# Minibinder variants against a Streptomyces glycine-rich domain-containing protein

Target sequence: MKTTTLRTEAVPALSLISEEELAAVVATVLRDHDDLEQSTAERIVEEALKFVAACAAFPGERLRPSRAVDKGWHALILHTHTYERLCSRLGRFVHHMPDLPAHVAASAEALERAPEVMTTAGYEPDRTLWLQPSGAAECCDYCPFPKDKERH

Starting binder sequence: GKIKLDKIKDPELRAFLLQMSIQFQRAVEEEGVDSVIFELTEKQRKALEKYRKGDFPVVFYMDLLDGYRIRFTYFADGTIEARMEPYSEEDEQ

In silico complex, binder last:
């Protein structure tokens, strides 16, 4: 009989999946986004793991990933066995929300909320991956302020 | 006693429960332990007491998706013991 004593602390996001699983998901990010370096793809997948864990902990929150983080989340989902095991460990299957509102304001609020909820869940956000400069919002020069047609 | 997990609104307590579950599962998988004892901070203990009904010890469960659950036993000394057990259909019917 083995018993250990712990104090609760945030489990590193990279430990939510195996090293072999992480490598496979990172390879998918690199395959699908040939402008990314290895280290950036690794950071993106790690951030997606933090995001998914936060979604699992707070199912009542409407959260959206940044475009950078969504690349990692999409890659995780493509590895369906890895994603199923991840969600099982988290105790809740984290679904993609296909019926997102068309209003930019609702999307912007959910995007800003995600790092806050991640922090509450015990995960420090990599803030550089949550910035969406104008170029990242390619279809409309998207900005964080939700105003129709403003930007242009 | 008992605790109704679905009634917990405190975001820090919800995060604590998730992290406790994940830490326990890692300890079982990586270290081969049979149980984990978590020492609560005073803040965690006070938050959890808001939801306790009845005497110590308090047993509550966190279901996993794979037919297993984590049995948590919360003691008066401010500790929680976690153990993995299979989900019994007779217990839940």

All structures and effects described here came from computational prediction, not measurement, and may not reflect real binding.

## Helix 1 and strand 2

The first variant had leucine in place of Gln19 in binder helix 1. The glutamine had packed against target Ala10 and hydrogen-bonded to the backbone of Val11 and Ala121. Predicted affinity was lower than that of the parent sequence, here the starting binder, which was retained. No reliable bound arrangement emerged, possibly because leucine cannot replace the amide's hydrogen bonds.

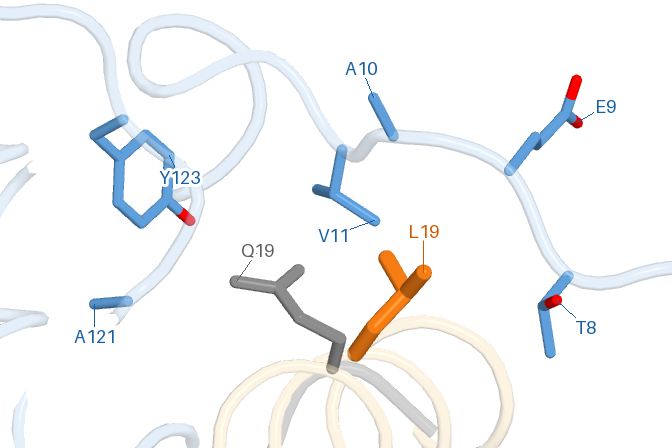
Leucine in place of binder Gln19 near target Ala10, Val11 and Ala121, with the old side chain gray, the new one orange and target residues blue. Each close-up shows one of several predicted models, with close polar atoms joined by dashes; the description keeps to bonds found in a majority of the models.

Threonine was tried in place of binder Ala15, a helix 1 residue resting against target Ala121. The variant was predicted to keep about the same affinity and was not adopted. Threonine still touched Ala121 and added a hydrogen bond to the target's Thr120 backbone. Binder Gln19 lost its bonds to the target backbone, however, which may have offset this and small packing gains elsewhere.

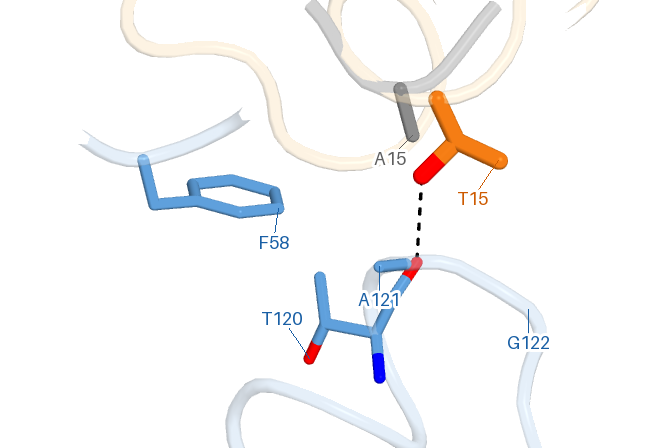
Threonine in place of binder Ala15, with target Phe58, Thr120 and Ala121.

Lysine was introduced in place of Met62, which lay in binder strand 2 without lasting contact with the target. The prediction placed this variant above the parent sequence, and it became the new parent. Lysine hydrogen-bonded to the backbone of target Leu90. Its long side chain ends in an amine that can donate to a carbonyl oxygen, which probably made an idle position useful.

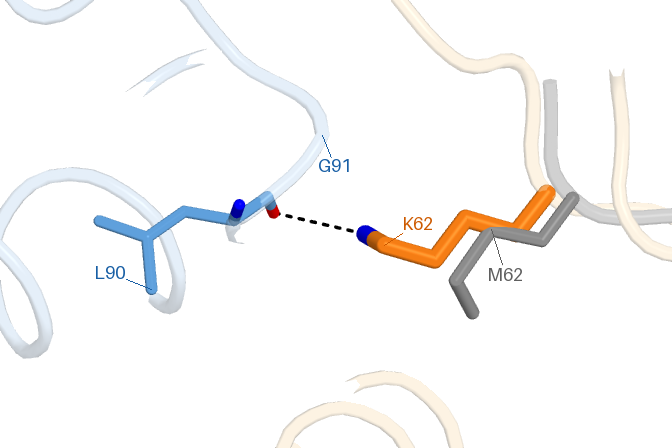
Lysine in place of binder Met62, with target Leu90 and Gly91.

The next mutation put aspartate in place of binder Glu31, a helix 1 residue that only grazed target Lys2 and Thr4. Compared with the parent sequence, the variant showed essentially no change in computed affinity and was set aside. A backbone hydrogen bond to target Lys2 appeared, but the length of this peripheral acidic side chain seemed to matter little.

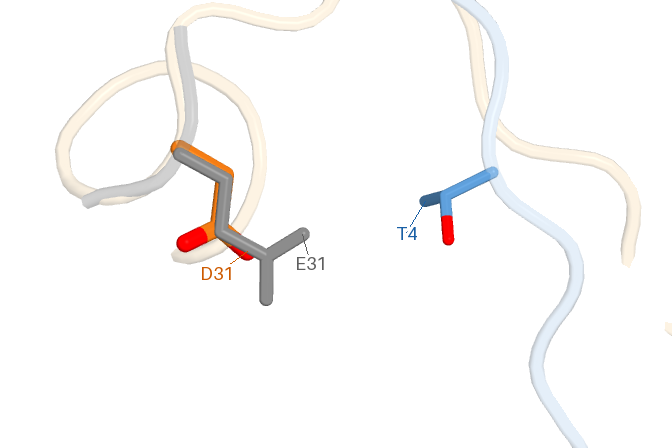
Aspartate in place of binder Glu31, with target Thr4.

One variant combined arginine in place of Gln19 with leucine in place of Glu29, both in binder helix 1. In the parent, Gln19 made its original contacts and also hydrogen-bonded to target Tyr123, while Glu29 formed a salt bridge with target Arg89. Predicted binding was far worse, and both mutations were discarded. The complex could not be modelled with confidence. Arginine may have been too long for the glutamine site, and leucine could not pair with Arg89, but the two effects were not separable.

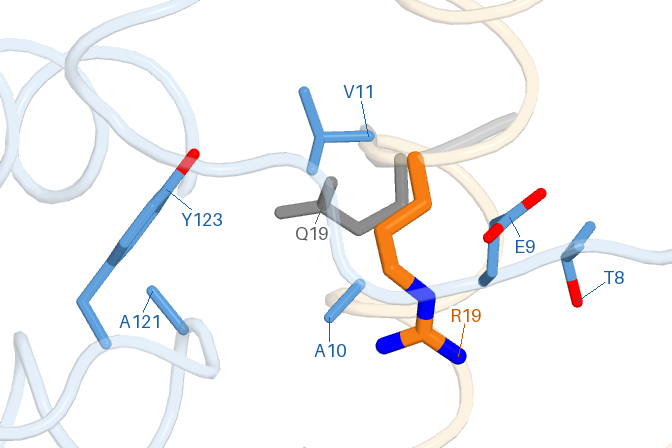
Arginine in place of binder Gln19, with target Ala10, Val11, Ala121 and Tyr123.

## Strand 1 and the neighboring helix

Alanine was tested in place of Glu39 in binder strand 1. The glutamate had packed against target Thr5 and shared a main-chain hydrogen bond with Leu6, as part of a pairing between binder and target strands. Modelled affinity was much lower than that of the parent sequence, which stayed in use. The main-chain bond survived but the Thr5 packing did not, suggesting that the side chain contributed beyond the strand pairing.

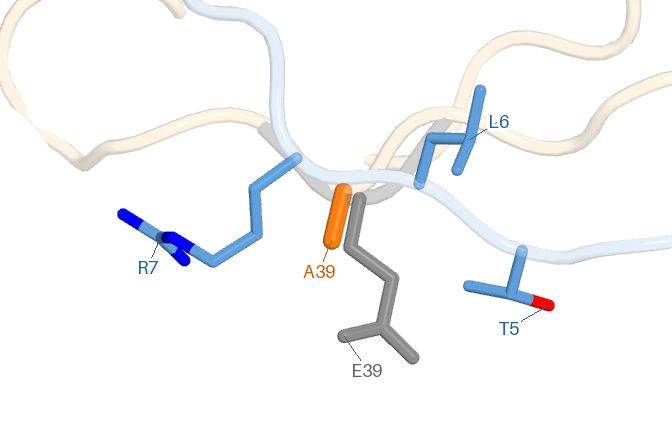
Alanine in place of binder Glu39, with target Thr5, Leu6 and Arg7.

Glutamate was then put in place of binder Gln19, the hydrogen-bonding partner of target Val11, Ala121 and Tyr123. The variant suffered a large predicted loss of affinity and was dropped. It yielded no dependable model of the complex. Glutamate has nearly the shape of glutamine but is negatively charged and lacks the amide's donor group, so shape alone was apparently insufficient beside the target's backbone carbonyls.

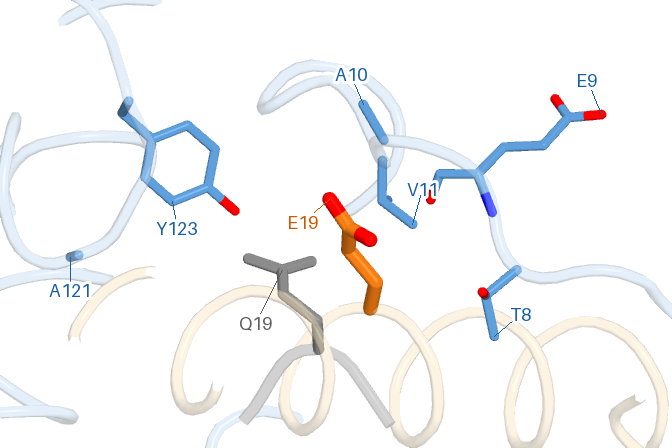
Glutamate in place of binder Gln19, with target Glu9, Val11, Ala121 and Tyr123.

Another variant carried serine in place of binder Glu39, the strand residue contacting target Thr5 and Leu6. It fell below the parent sequence in predicted binding and was not kept. Serine merely brushed target Arg7 and lost both original contacts, while binder Gln23 lost a hydrogen bond to the Arg7 backbone. Both replacements at this position were probably too short to cover Thr5, although the contacts did not explain why alanine fared worse.

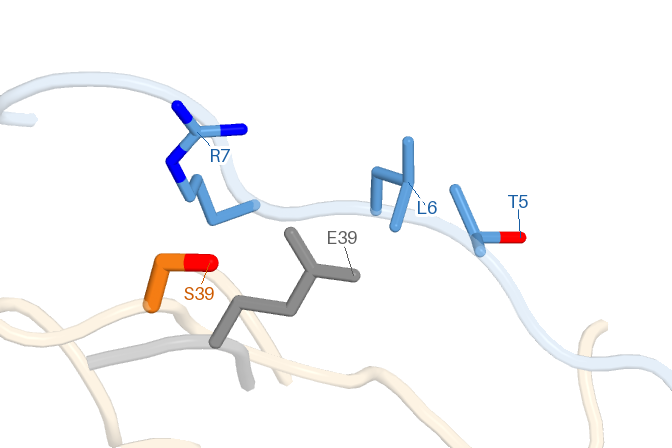
Serine in place of binder Glu39, with target Thr5, Leu6 and Arg7.

## The nonpolar contacts of helix 1

Tryptophan was introduced in place of binder Phe16, which lay against Thr8 in a target loop. Relative to the parent sequence, the variant showed no appreciable change in expected affinity, and phenylalanine was retained. Tryptophan kept the packing and added a hydrogen bond to Thr8. Elsewhere, binder Lys62 lost its bond to target Leu90 and binder Leu65 its contact with target Phe93, perhaps cancelling the gain.

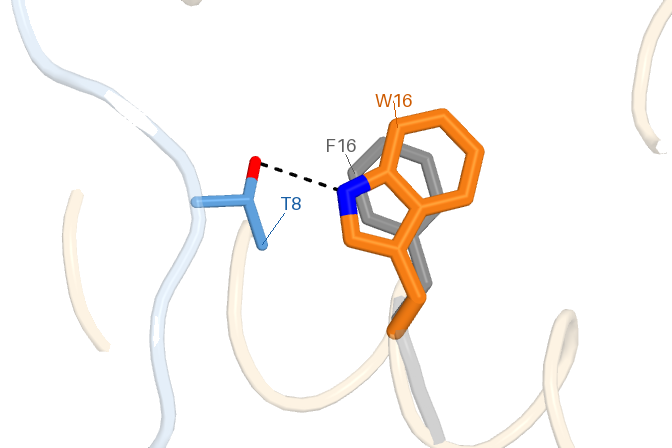
Tryptophan in place of binder Phe16, with target Thr8.

Glycine in place of Ala15 was combined with glutamine in place of Glu31. Binder Ala15 had packed against target Ala121, and binder Glu31 had only skimmed target Lys2 and Thr4. Computed binding was better than that of the parent sequence, and both mutations were carried forward. Neither new residue made more than a glancing contact. Binder Leu18 reached target Ala53, while binder Pro11 and Ile22 lost contact with target Phe58 and Leu90, respectively. These shifts did not clearly explain the gain, and neither mutation could be credited alone.

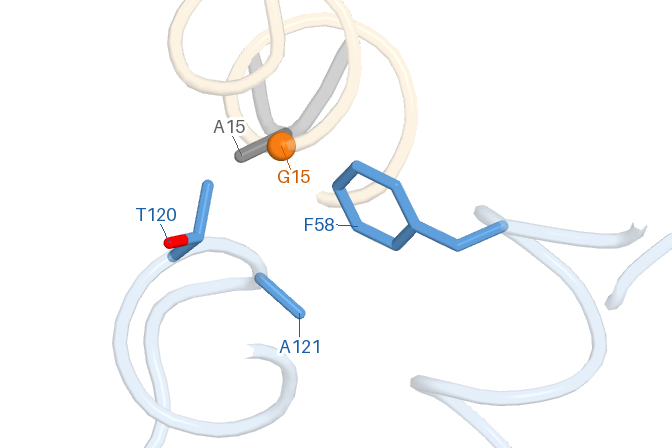
Glycine in place of binder Ala15, with target Phe58, Thr120 and Ala121.

Phenylalanine was tried in place of binder Leu18, which packed against Ala53 and Ala57 on a target helix. Predicted affinity was about the same as that of the parent sequence, so leucine stayed. The ring kept both contacts and extended to target Leu90. Among other adjustments, binder Asp6 gained a salt bridge with target Arg92, and binder Ile22 traded target Leu16 for Leu90. This nonpolar patch seemed to accommodate the larger residue without rewarding it.

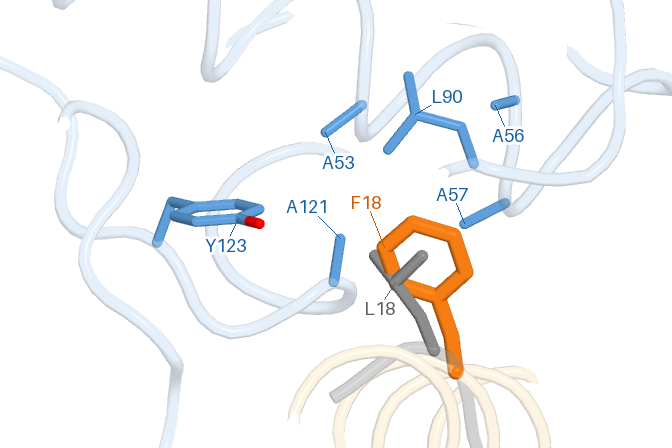
Phenylalanine in place of binder Leu18, with target Ala53, Ala57 and Leu90.

The next variant had leucine in place of binder Ile22, which touched target Val11 and Leu16. It gained greatly in predicted affinity and became the parent sequence. Leucine preserved both contacts and also packed against target Arg89 and Leu90, although binder Arg26 lost contact with Val11. Leucine branches one carbon farther from the backbone than isoleucine and suits helices well, which probably let it fill this largely hydrophobic site more completely.

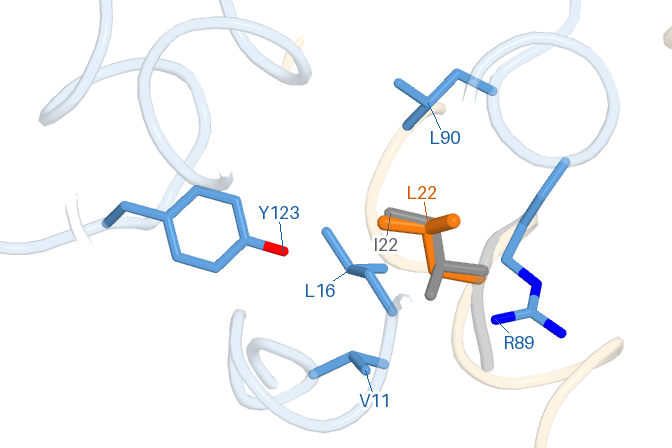
Leucine in place of binder Ile22, with target Val11, Leu16, Arg89 and Leu90.

## The strand pairing, polar helix residues and loops

Arginine in place of Val33 was paired with leucine in place of Ile37. Val33, in a binder loop, had packed against target Lys2 and Thr4. Ile37, in binder strand 1, had packed against target Thr3 and Thr5 and made main-chain bonds with Thr4 and Leu6. The prediction put the variant behind the parent sequence, and neither mutation was kept. Arginine exchanged its packing for a hydrogen bond to the Lys2 backbone, while leucine kept the strand pairing but lost Thr5. Binder Gln23 and Asp34 also lost contacts. Compact, beta-branched residues may fit better along this target strand, though neither change was isolated.

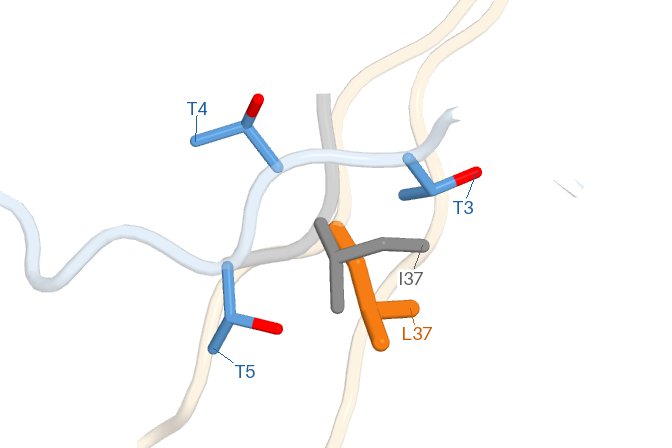
Leucine in place of binder Ile37, with target Thr3, Thr4 and Thr5.

Lysine was tested in place of Gln23 in binder helix 1. The glutamine had packed against target Leu6 and Val11 and hydrogen-bonded to the backbone of Arg7 and Glu9. Against the parent sequence, the variant showed a loss of modelled affinity and was rejected. Lysine touched more of the target loop but lost the Glu9 bond, and binder Glu39 and Leu64 also lost backbone bonds. An amide, which both donates and accepts hydrogen bonds, probably matched this loop better than an amine that only donates.

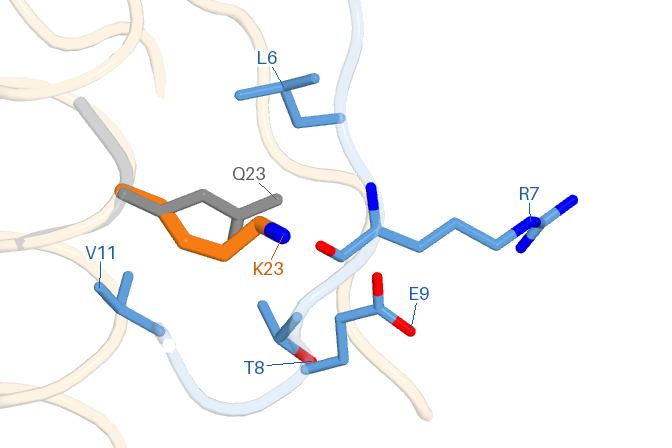
Lysine in place of binder Gln23, with target Leu6, Arg7, Glu9 and Val11.

Tyrosine was put in place of binder Gln25, a helix 1 residue that packed against target Arg89 and hydrogen-bonded to its backbone. Binding was predicted to be worse than that of the parent sequence, which was retained. Tyrosine kept the packing but not the hydrogen bond. Binder Leu22 also lost contact with target Leu90, and binder Leu64 its bond to target Ser88, suggesting that the bulky ring disturbed the fit along this target helix.

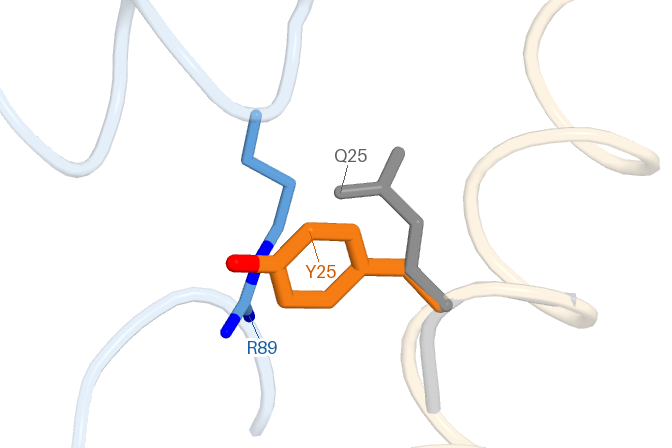
Tyrosine in place of binder Gln25, with target Arg89.

Alanine in place of Gln44 was combined with isoleucine in place of Leu64. Gln44, in binder helix 2, had been marginally in contact with target Thr8, and Leu64, in a binder loop, had made a backbone hydrogen bond to target Ser88. Expected affinity was lower than that of the parent sequence, and the pair was discarded. Alanine made no stable contact, and isoleucine lost the bond, only grazing Ser88 and Arg89. Branching near the backbone may have shifted the loop, but either mutation could have contributed.

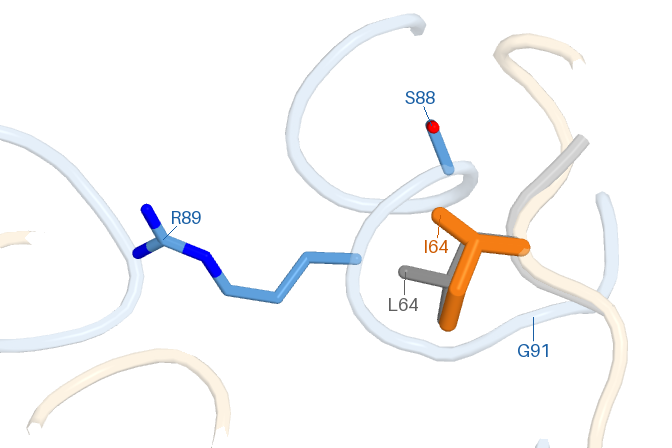
Isoleucine in place of binder Leu64, with target Ser88, Arg89 and Gly91.

## The resulting interface

The best design carried glycine in place of Ala15, leucine in place of Ile22, glutamine in place of Glu31 and lysine in place of Met62. It was predicted to bind far better than the starting binder, with a confidently modelled interface.

Final binder sequence: GKIKLDKIKDPELRGFLLQMSLQFQRAVEEQGVDSVIFELTEKQRKALEKYRKGDFPVVFYKDLLDGYRIRFTYFADGTIEARMEPYSEEDEQ

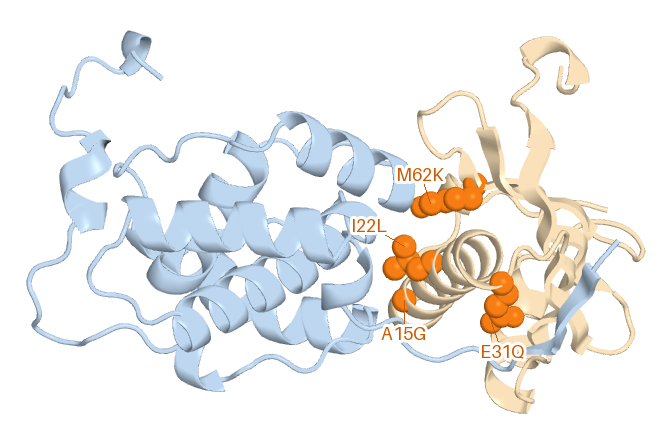
The whole final complex, with the target pale blue, the binder pale orange and side chains that differ from the start shown as orange spheres.

The predictions favored a binder that paired a strand with target Lys2 to Leu6 and laid a helix across the adjoining surface. Along the strand, they favored keeping binder Val33 and Ile37, tested only together, and Glu39, which covered target Thr5 and formed a salt bridge with Arg7 in the final model. On the helix, leucine was preferred at binder position 22, against target Val11, Leu16, Arg89 and Leu90. Glutamine was preferred at positions 19, 23 and 25, where its amide could bond to the target backbone. Lysine at binder position 62 added a bond to the backbone of target Leu90, and binder Glu29 supplied a salt bridge to target Arg89, although its value was never tested alone.

Binder positions 15, 16, 18 and 31 tolerated the substitutions tried, but added bulk at the first three brought no predicted benefit. The predictions argued against hydrophobic or charged replacements for Gln19, short side chains at position 39, lysine at 23 and tyrosine at 25. They generally favored changes that extended the interface while leaving its hydrogen bonds to the target backbone intact.